The starting design was a 90-residue minibinder that laid one strand and one helix against a bacterial YHS domain-containing protein.

Target: MSIRGIIDRLARAVGAVPPVDRTQRTLTDGSPITPDHRELQPSGQQKAYVVLSSEERSRGFVRPVRRSYVHTGVDPVMDGPVIIRLGKNGCGAATKMSNEIAETYARDPFFYSGTFCVGCGKHFPIGDDGEFMWEDGTKVGT

Starting design: GSPRASIEFEKLPSGEFLLEMELEDKNGNLLMGMEKKFDSKEEAIKQINKFLKIFANNIKDRGFEELLEIFEKEVKKLEKQLGVKYDYRQ

This is the structural model for those sequences.
Amino acid sequence: MSIRGIIDRLARAVGAVPPVDRTQRTLTDGSPITPDHRELQPSGQQKAYVVLSSEERSRGFVRPVRRSYVHTGVDPVMDGPVIIRLGKNGCGAATKMSNEIAETYARDPFFYSGTFCVGCGKHFPIGDDGEFMWEDGTKVGT
Amino acid sequence: GSPRASIEFEKLPSGEFLLEMELEDKNGNLLMGMEKKFDSKEEAIKQINKFLKIFANNIKDRGFEELLEIFEKEVKKLEKQLGVKYDYRQ
């Protein structure tokens, strides 16, 4: 066995997380995705939500599994004392998630582009320019 | 099992007021859940009705009549605790 083979064996022993396969998707109950899953209901929620499959979520997390996020809004963009772009305040409510969605974020933080705010009754963007923070202060979707 | 609804409102040691609301189906799956802190009881009282409407609409969307009855009992408990009457059914 070569020195490289020993190093590769040691790296695998430390449990490197494999790249996500985003084609491994179900609804939260494990059933196949339906065409109408994005249809909005009077509560503002989708009819159903897409998650990574149970098998794909079990392959390892690249973020902590977090159960709730806060609608904090977007800070203004400043150039010294001058406001270049106005900010937007969120409603401050925390939304709790099902385990399947929480694990999907932890497996692939870039899987979703927006999420539901229970305090507002509608969805908003996530990511670097998104409107949500985890309770530990990290932007949702990063 | 049976479905569950809970509404809790309490003053924290920090002096803030915490609202917690949850809905679960008969199998224990989370249907909707929220928390919000308020600086004052008065601010909470002003905002709670809109959250109650969102939760009631979620239950109606799902057609869960038993859960609606349980939720309405939790709302009456909250109304008694706060000394207010909410109009969340529309």

The structures and binding effects here are model predictions, so experiments might show something different.

The binder's third strand paired with a target strand, its Gly33 and Glu35 forming backbone hydrogen bonds with target Lys96 and Ala94, respectively. Binder Glu22 and Glu35 also formed salt bridges with that lysine. Binder Met32, Met34, Ile54 and Phe55 gathered around target Val118, while the helix's Asn57, Asn58 and Asp61 met the target loop spanning Gln41 to Gln45.

## Candidate 1

Phenylalanine went in place of binder Met34, a strand residue resting on target Val118. The predicted effect was negative. The ring reached target Ala93 and Gly119 as well, but binder Glu35 lost its salt bridge to target Lys96, suggesting that the extra bulk disturbed the strand.

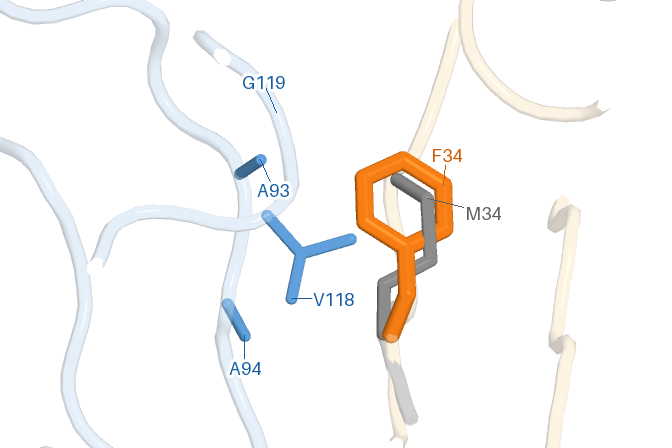
Phenylalanine (orange) in place of Met34 (gray), with target Ala93, Ala94, Val118 and Gly119 in blue. Throughout, dashed lines are the polar contacts of just the one model drawn; some don't hold up in repeat predictions, and the text doesn't count them.

## Candidate 2

This candidate put tyrosine in place of Met34 and valine in place of Lys36. The methionine had touched target Val118; the lysine had touched target Ala93 and hydrogen-bonded to Cys91's backbone. Predicted affinity decreased sharply. The binder could not be placed reliably, leaving the cause and each mutation's share unresolved.

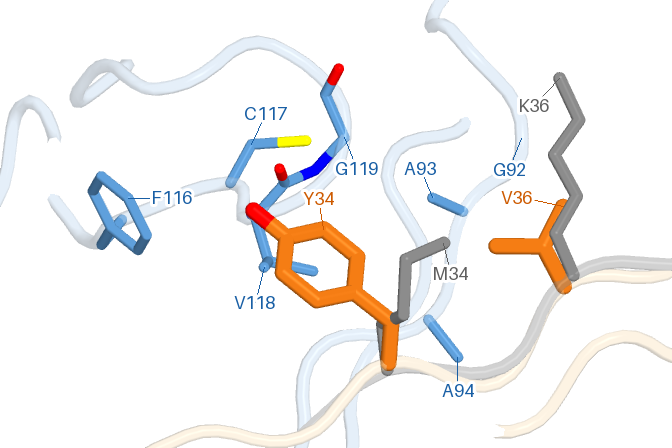
Tyrosine in place of Met34 and valine in place of Lys36, overlaid on the earlier pose near target Ala93 and Val118.

## Candidate 3

Alanine was tried in place of Gly33, whose backbone paired with target Lys96. This was expected to hurt greatly. The pairing survived and alanine touched the lysine, but binder Glu22 and Glu35 stopped packing against it, and Glu35 lost its salt bridge. Even a methyl group apparently crowded the lysine.

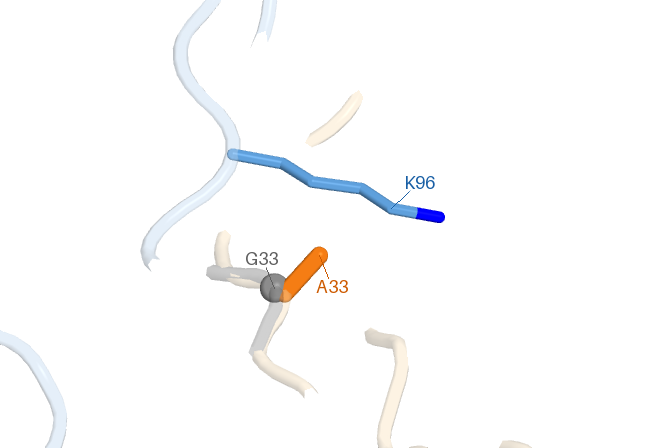
Alanine in place of Gly33, beside target Lys96.

## Candidate 4

On the helix, tyrosine went in place of Ile54, which leaned on target Val118. The predicted effect was strongly negative. Tyrosine touched target Gly121 instead, and binder Glu22, Leu30 and Met32 each lost a contact. The large ring may have shifted the whole binder.

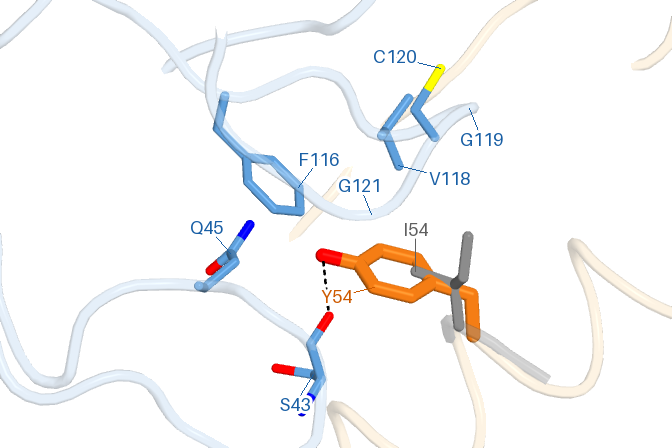
Tyrosine in place of Ile54, near target Gln45, Phe116, Val118 and Gly121.

## Candidate 5

The mutation was histidine in place of Phe51, a helix residue lying against target Gly119. Predicted affinity increased, and this became the baseline. Histidine kept that contact and hydrogen-bonded to the glycine's backbone, while binder Met34 gained target Ala93 and binder Ile54 gained target Gly121. A ring able to form hydrogen bonds probably suited this exposed backbone.

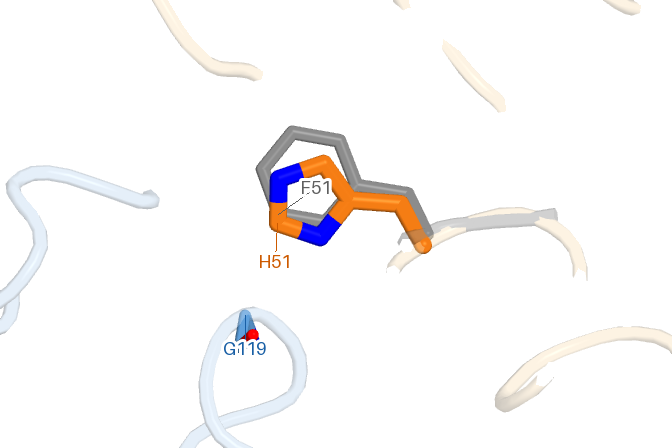
Histidine in place of Phe51, beside target Gly119.

## Candidate 6

Arginine went in place of Glu35, which paired with target Ala94 and formed a salt bridge with target Lys96. Predicted affinity was about unchanged, so the baseline stayed. Arginine kept the backbone bond and bridged to target Glu135 instead, plausibly an even trade.

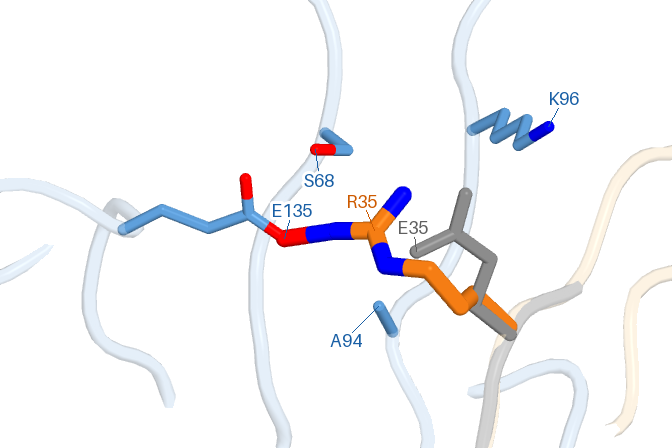
Arginine in place of Glu35, near target Ala94, Lys96 and Glu135.

## Candidate 7

Glutamine was put in place of Gly33, the backbone partner of target Lys96. Predicted affinity decreased steeply. Glutamine touched the lysine and bonded to its backbone, but binder Glu22 lost both packing and salt bridge there, and binder Leu30 left target Met97. Crowding again seemed likely.

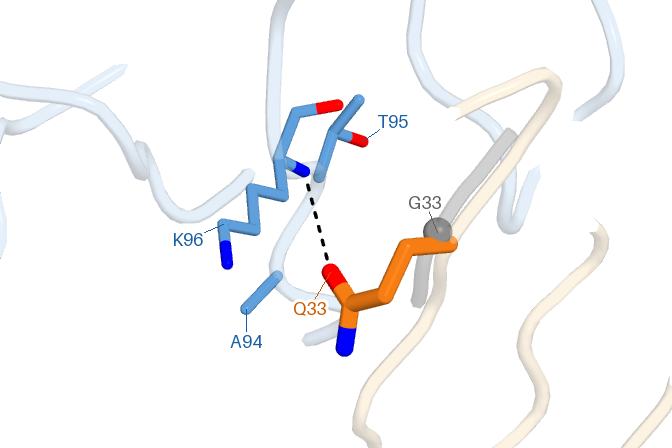
Glutamine in place of Gly33, near target Ala94, Thr95 and Lys96.

## Candidate 8

Alanine in place of Gly33, opposite target Lys96, was now tried on the baseline carrying His51. It was expected to hurt. The backbone bond held, but the methyl group seemed to displace binder Glu22 and Glu35, which no longer packed against the lysine.

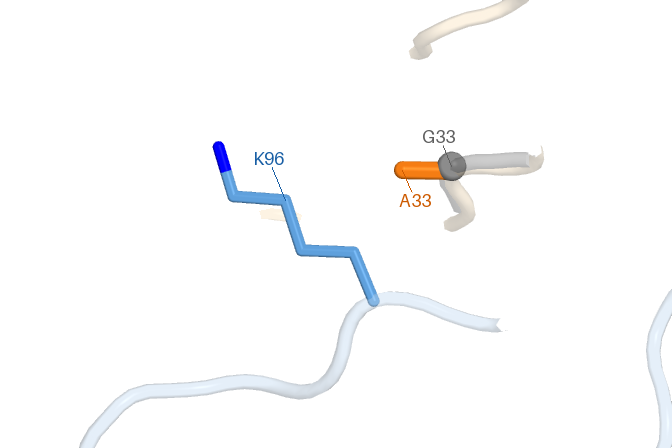
Alanine in place of Gly33, with target Lys96.

## Candidate 9

Aspartate went in place of Ser14, a loop residue with no lasting target contact. The predicted effect was roughly neutral, and the mutation was not kept. Aspartate found no partner either, presumably lying too far away to matter.

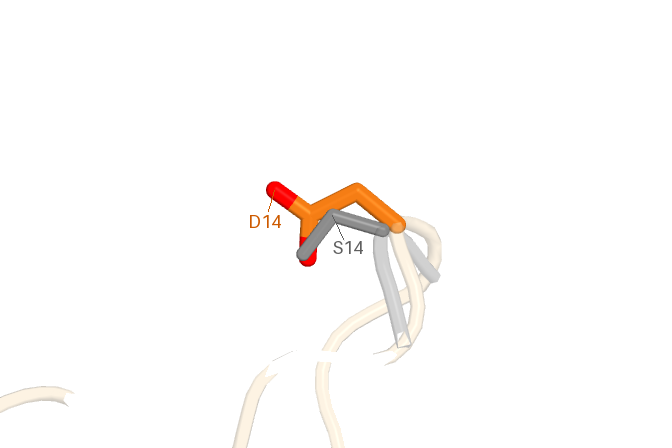
Aspartate in place of Ser14, with no target residue near enough to draw.

## Candidate 10

Alanine in place of Gly33, which paired with target Lys96, came with leucine in place of binder Lys41, a helix residue without steady target contact. The pair was expected to hurt badly. Leucine stayed off the interface, while the contact losses of candidate 3 recurred. That pattern pointed to alanine, though leucine was never tested alone.

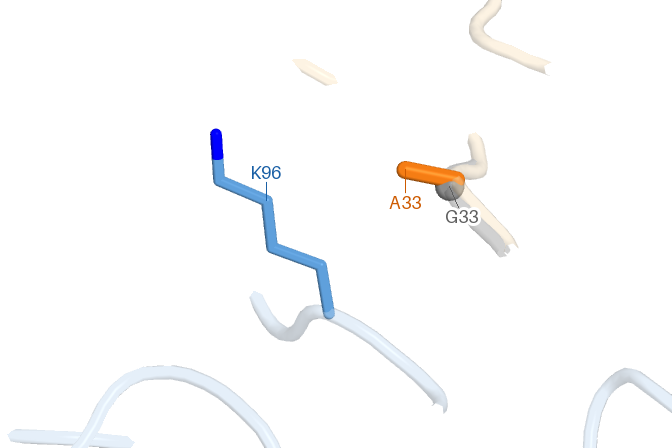
Alanine in place of Gly33, next to target Lys96.

## Candidate 11

This candidate combined arginine in place of Glu35, the partner of target Ala94 and Lys96, with arginine in place of Gln47, a helix residue off the interface. Predicted affinity barely moved, and the baseline stood. Binder Arg47 made no steady contact. Binder Arg35 bridged to target Glu135 but sat near positively charged Lys96, so attraction and repulsion may have balanced.

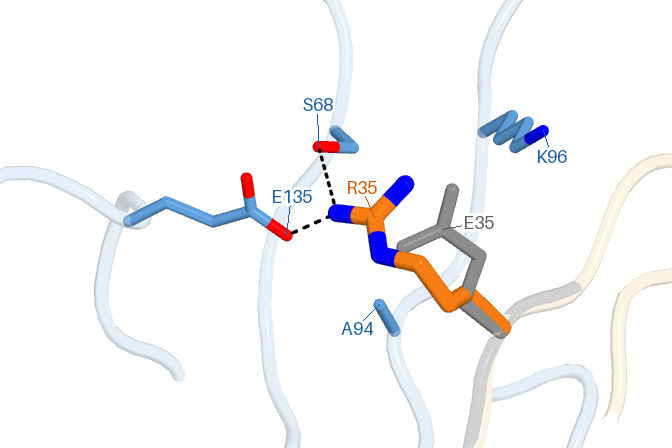
Arginine in place of Glu35, with target Ser68, Ala94, Lys96 and Glu135.

## Candidate 12

Leucine was tried in place of Lys36, which touched target Ala93 and bonded to Cys91's backbone. The predicted effect was large and negative. Leucine lay against target Gly92 and Ala93 without that bond, probably a costly loss. At target Lys96, binder Glu20 gained a salt bridge while binder Glu22 lost its packing.

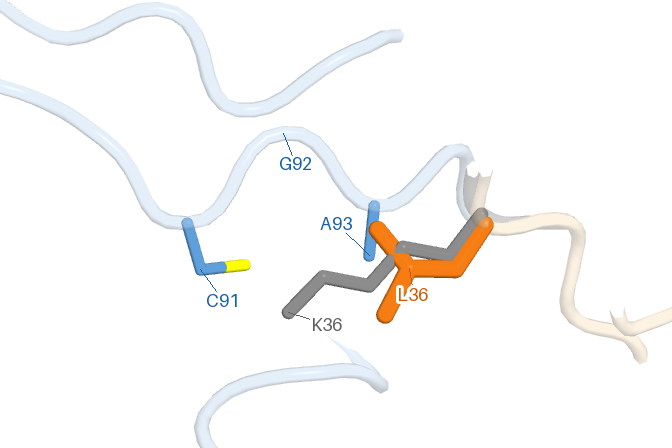
Leucine in place of Lys36, near target Cys91, Gly92 and Ala93.

## Candidate 13

Leucine went in place of Asn57, which rested on target Pro42 and Ser43, and aspartate in place of Phe64, a loop residue without steady target contact. Together they were expected to help, and both joined the baseline. Leucine kept the same partners, aspartate found none, and binder Ile54 lost target Val118. Leucine may have suited proline's nonpolar ring, but neither mutation was isolated.

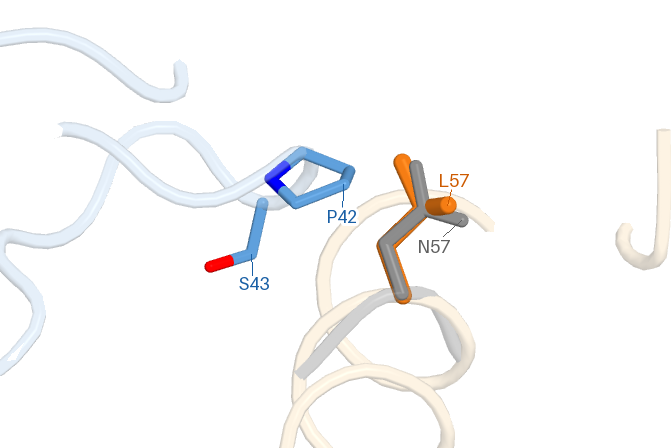
Leucine in place of Asn57, beside target Pro42 and Ser43.

## Candidate 14

The mutations were aspartate in place of Glu22, the second strand's salt-bridge partner for target Lys96, and leucine in place of Asp61, which touched target Gln41 and Pro42 and hydrogen-bonded to Ser43. Predicted affinity decreased. The salt bridge survived and binder Glu20 added another, but leucine lost the bonds to the serine, and binder Met32 and Ile54 each lost a contact. The missing hydrogen bonds offered a plausible, unproven explanation.

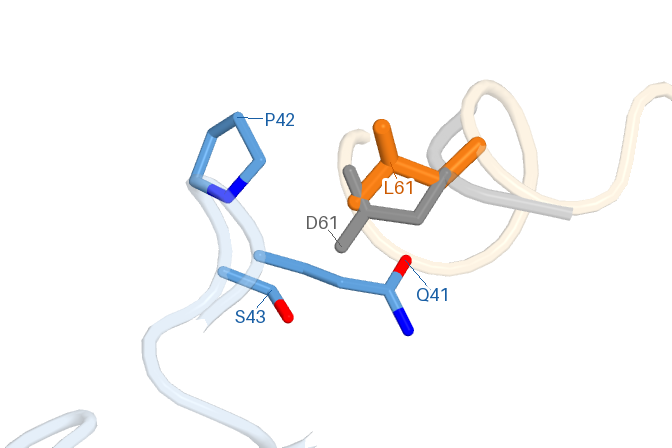
Leucine in place of Asp61, near target Gln41, Pro42 and Ser43.

## Candidate 15

Proline in place of Gly33, opposite target Lys96, accompanied leucine in place of Ile54, which touched target Gly121. The predicted effect was severely negative. No dependable binding arrangement emerged. Proline lacks the backbone hydrogen used in strand pairing, making it a suspect, although leucine's share remained unknown.

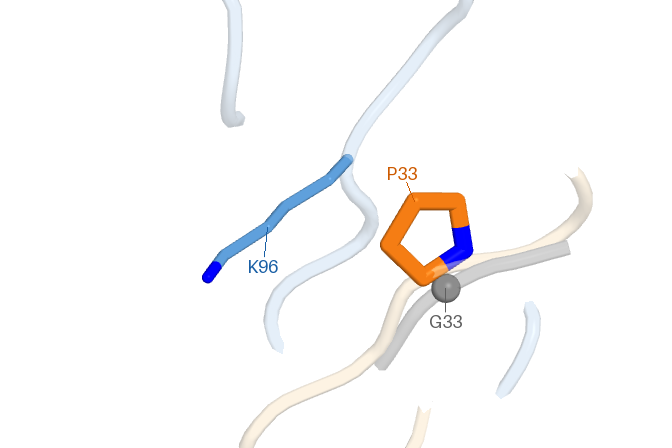
Proline in place of Gly33, with target Lys96.

## Candidate 16

Glutamate went in place of His51, which lay against target Gly119. The change was expected to hurt. That contact persisted, but binder Met32, Met34 and Glu35 lost packing with target Phe116, Ala93 and Lys96, respectively. A flexible, negative side chain perhaps fitted beside backbone carbonyls less well than histidine's ring.

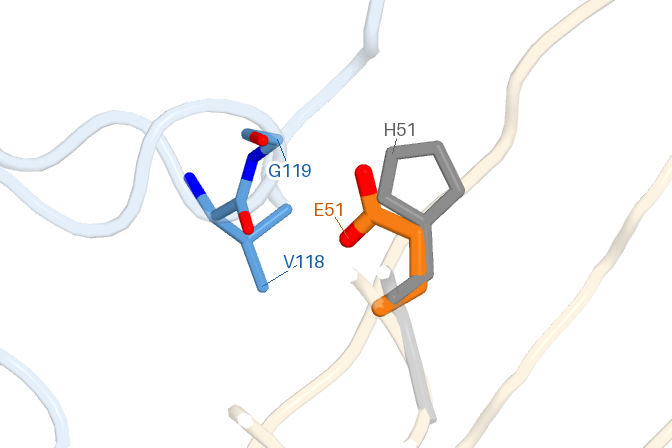
Glutamate in place of His51, near target Val118 and Gly119.

## Candidate 17

This candidate had glutamate in place of Met34, which touched target Ala93 and Val118, and asparagine in place of Lys50, a helix residue grazing target Gly119 and Cys120. Predicted affinity decreased greatly. Glutamate kept methionine's partners, while asparagine made no steady contact. Burying a charge against nonpolar residues was probably costly, though the mutations were not separated.

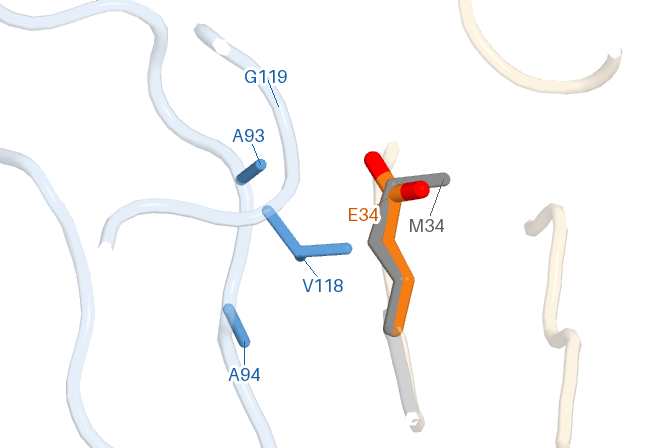
Glutamate in place of Met34, near target Ala93 and Val118.

## Candidate 18

Aspartate went in place of Leu30, a loop residue against target Lys96 and Met97, and tyrosine in place of Leu57, against target Pro42 and Ser43. The combination was expected to hurt substantially. Aspartate formed salt bridges with target Arg67 and Lys96 but left Met97; tyrosine kept leucine's partners. Binder Ile54 regained target Val118, while binder Met32, Met34 and Glu35 each lost a contact. The new bridges apparently could not offset disturbed packing, which either mutation might have caused.

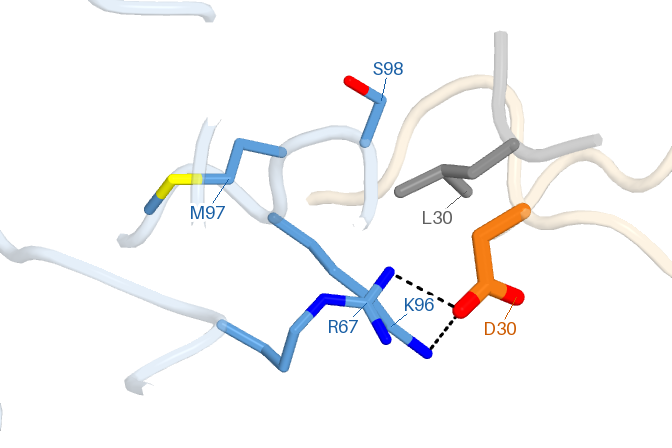
Aspartate in place of Leu30, near target Arg67, Lys96 and Met97.

## The resulting design

Candidate 13 was the best overall, with predicted affinity far above the start. It carried histidine in place of Phe51, leucine in place of Asn57 and aspartate in place of Phe64.

Final design: GSPRASIEFEKLPSGEFLLEMELEDKNGNLLMGMEKKFDSKEEAIKQINKHLKIFALNIKDRGDEELLEIFEKEVKKLEKQLGVKYDYRQ

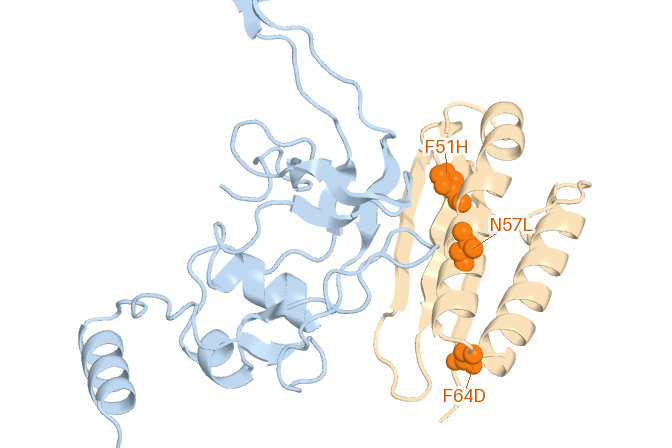
The final complex, with the target pale blue, the binder pale orange and the changed side chains as orange spheres.

The predictions favored a binder strand paired with target Ala94 and Lys96, with glycine at binder position 33 leaving room for that lysine and binder Glu22 and Leu30 nearby. Binder position 35 accepted either glutamate or arginine, while position 36 did better with lysine, which could bond to target Cys91's backbone. Around target Val118, the favored design kept nonpolar binder residues Met32, Met34 and Phe55, with Ile54 alongside.

Along the helix, the predictions preferred histidine at position 51, facing target Gly119. They also favored binder Leu57 against target Pro42, though only in combination with binder Asp64, while polar Asn58 and Asp61 kept hydrogen bonds to target Gln45 and Ser43.

The predictions argued against a side chain at binder position 33, aromatic rings at 34 or 54, leucine at 36 and glutamate at 51. Less certainly, since these came in paired mutations, they disfavored negative charge at 30 or 34 and a nonpolar residue at 61.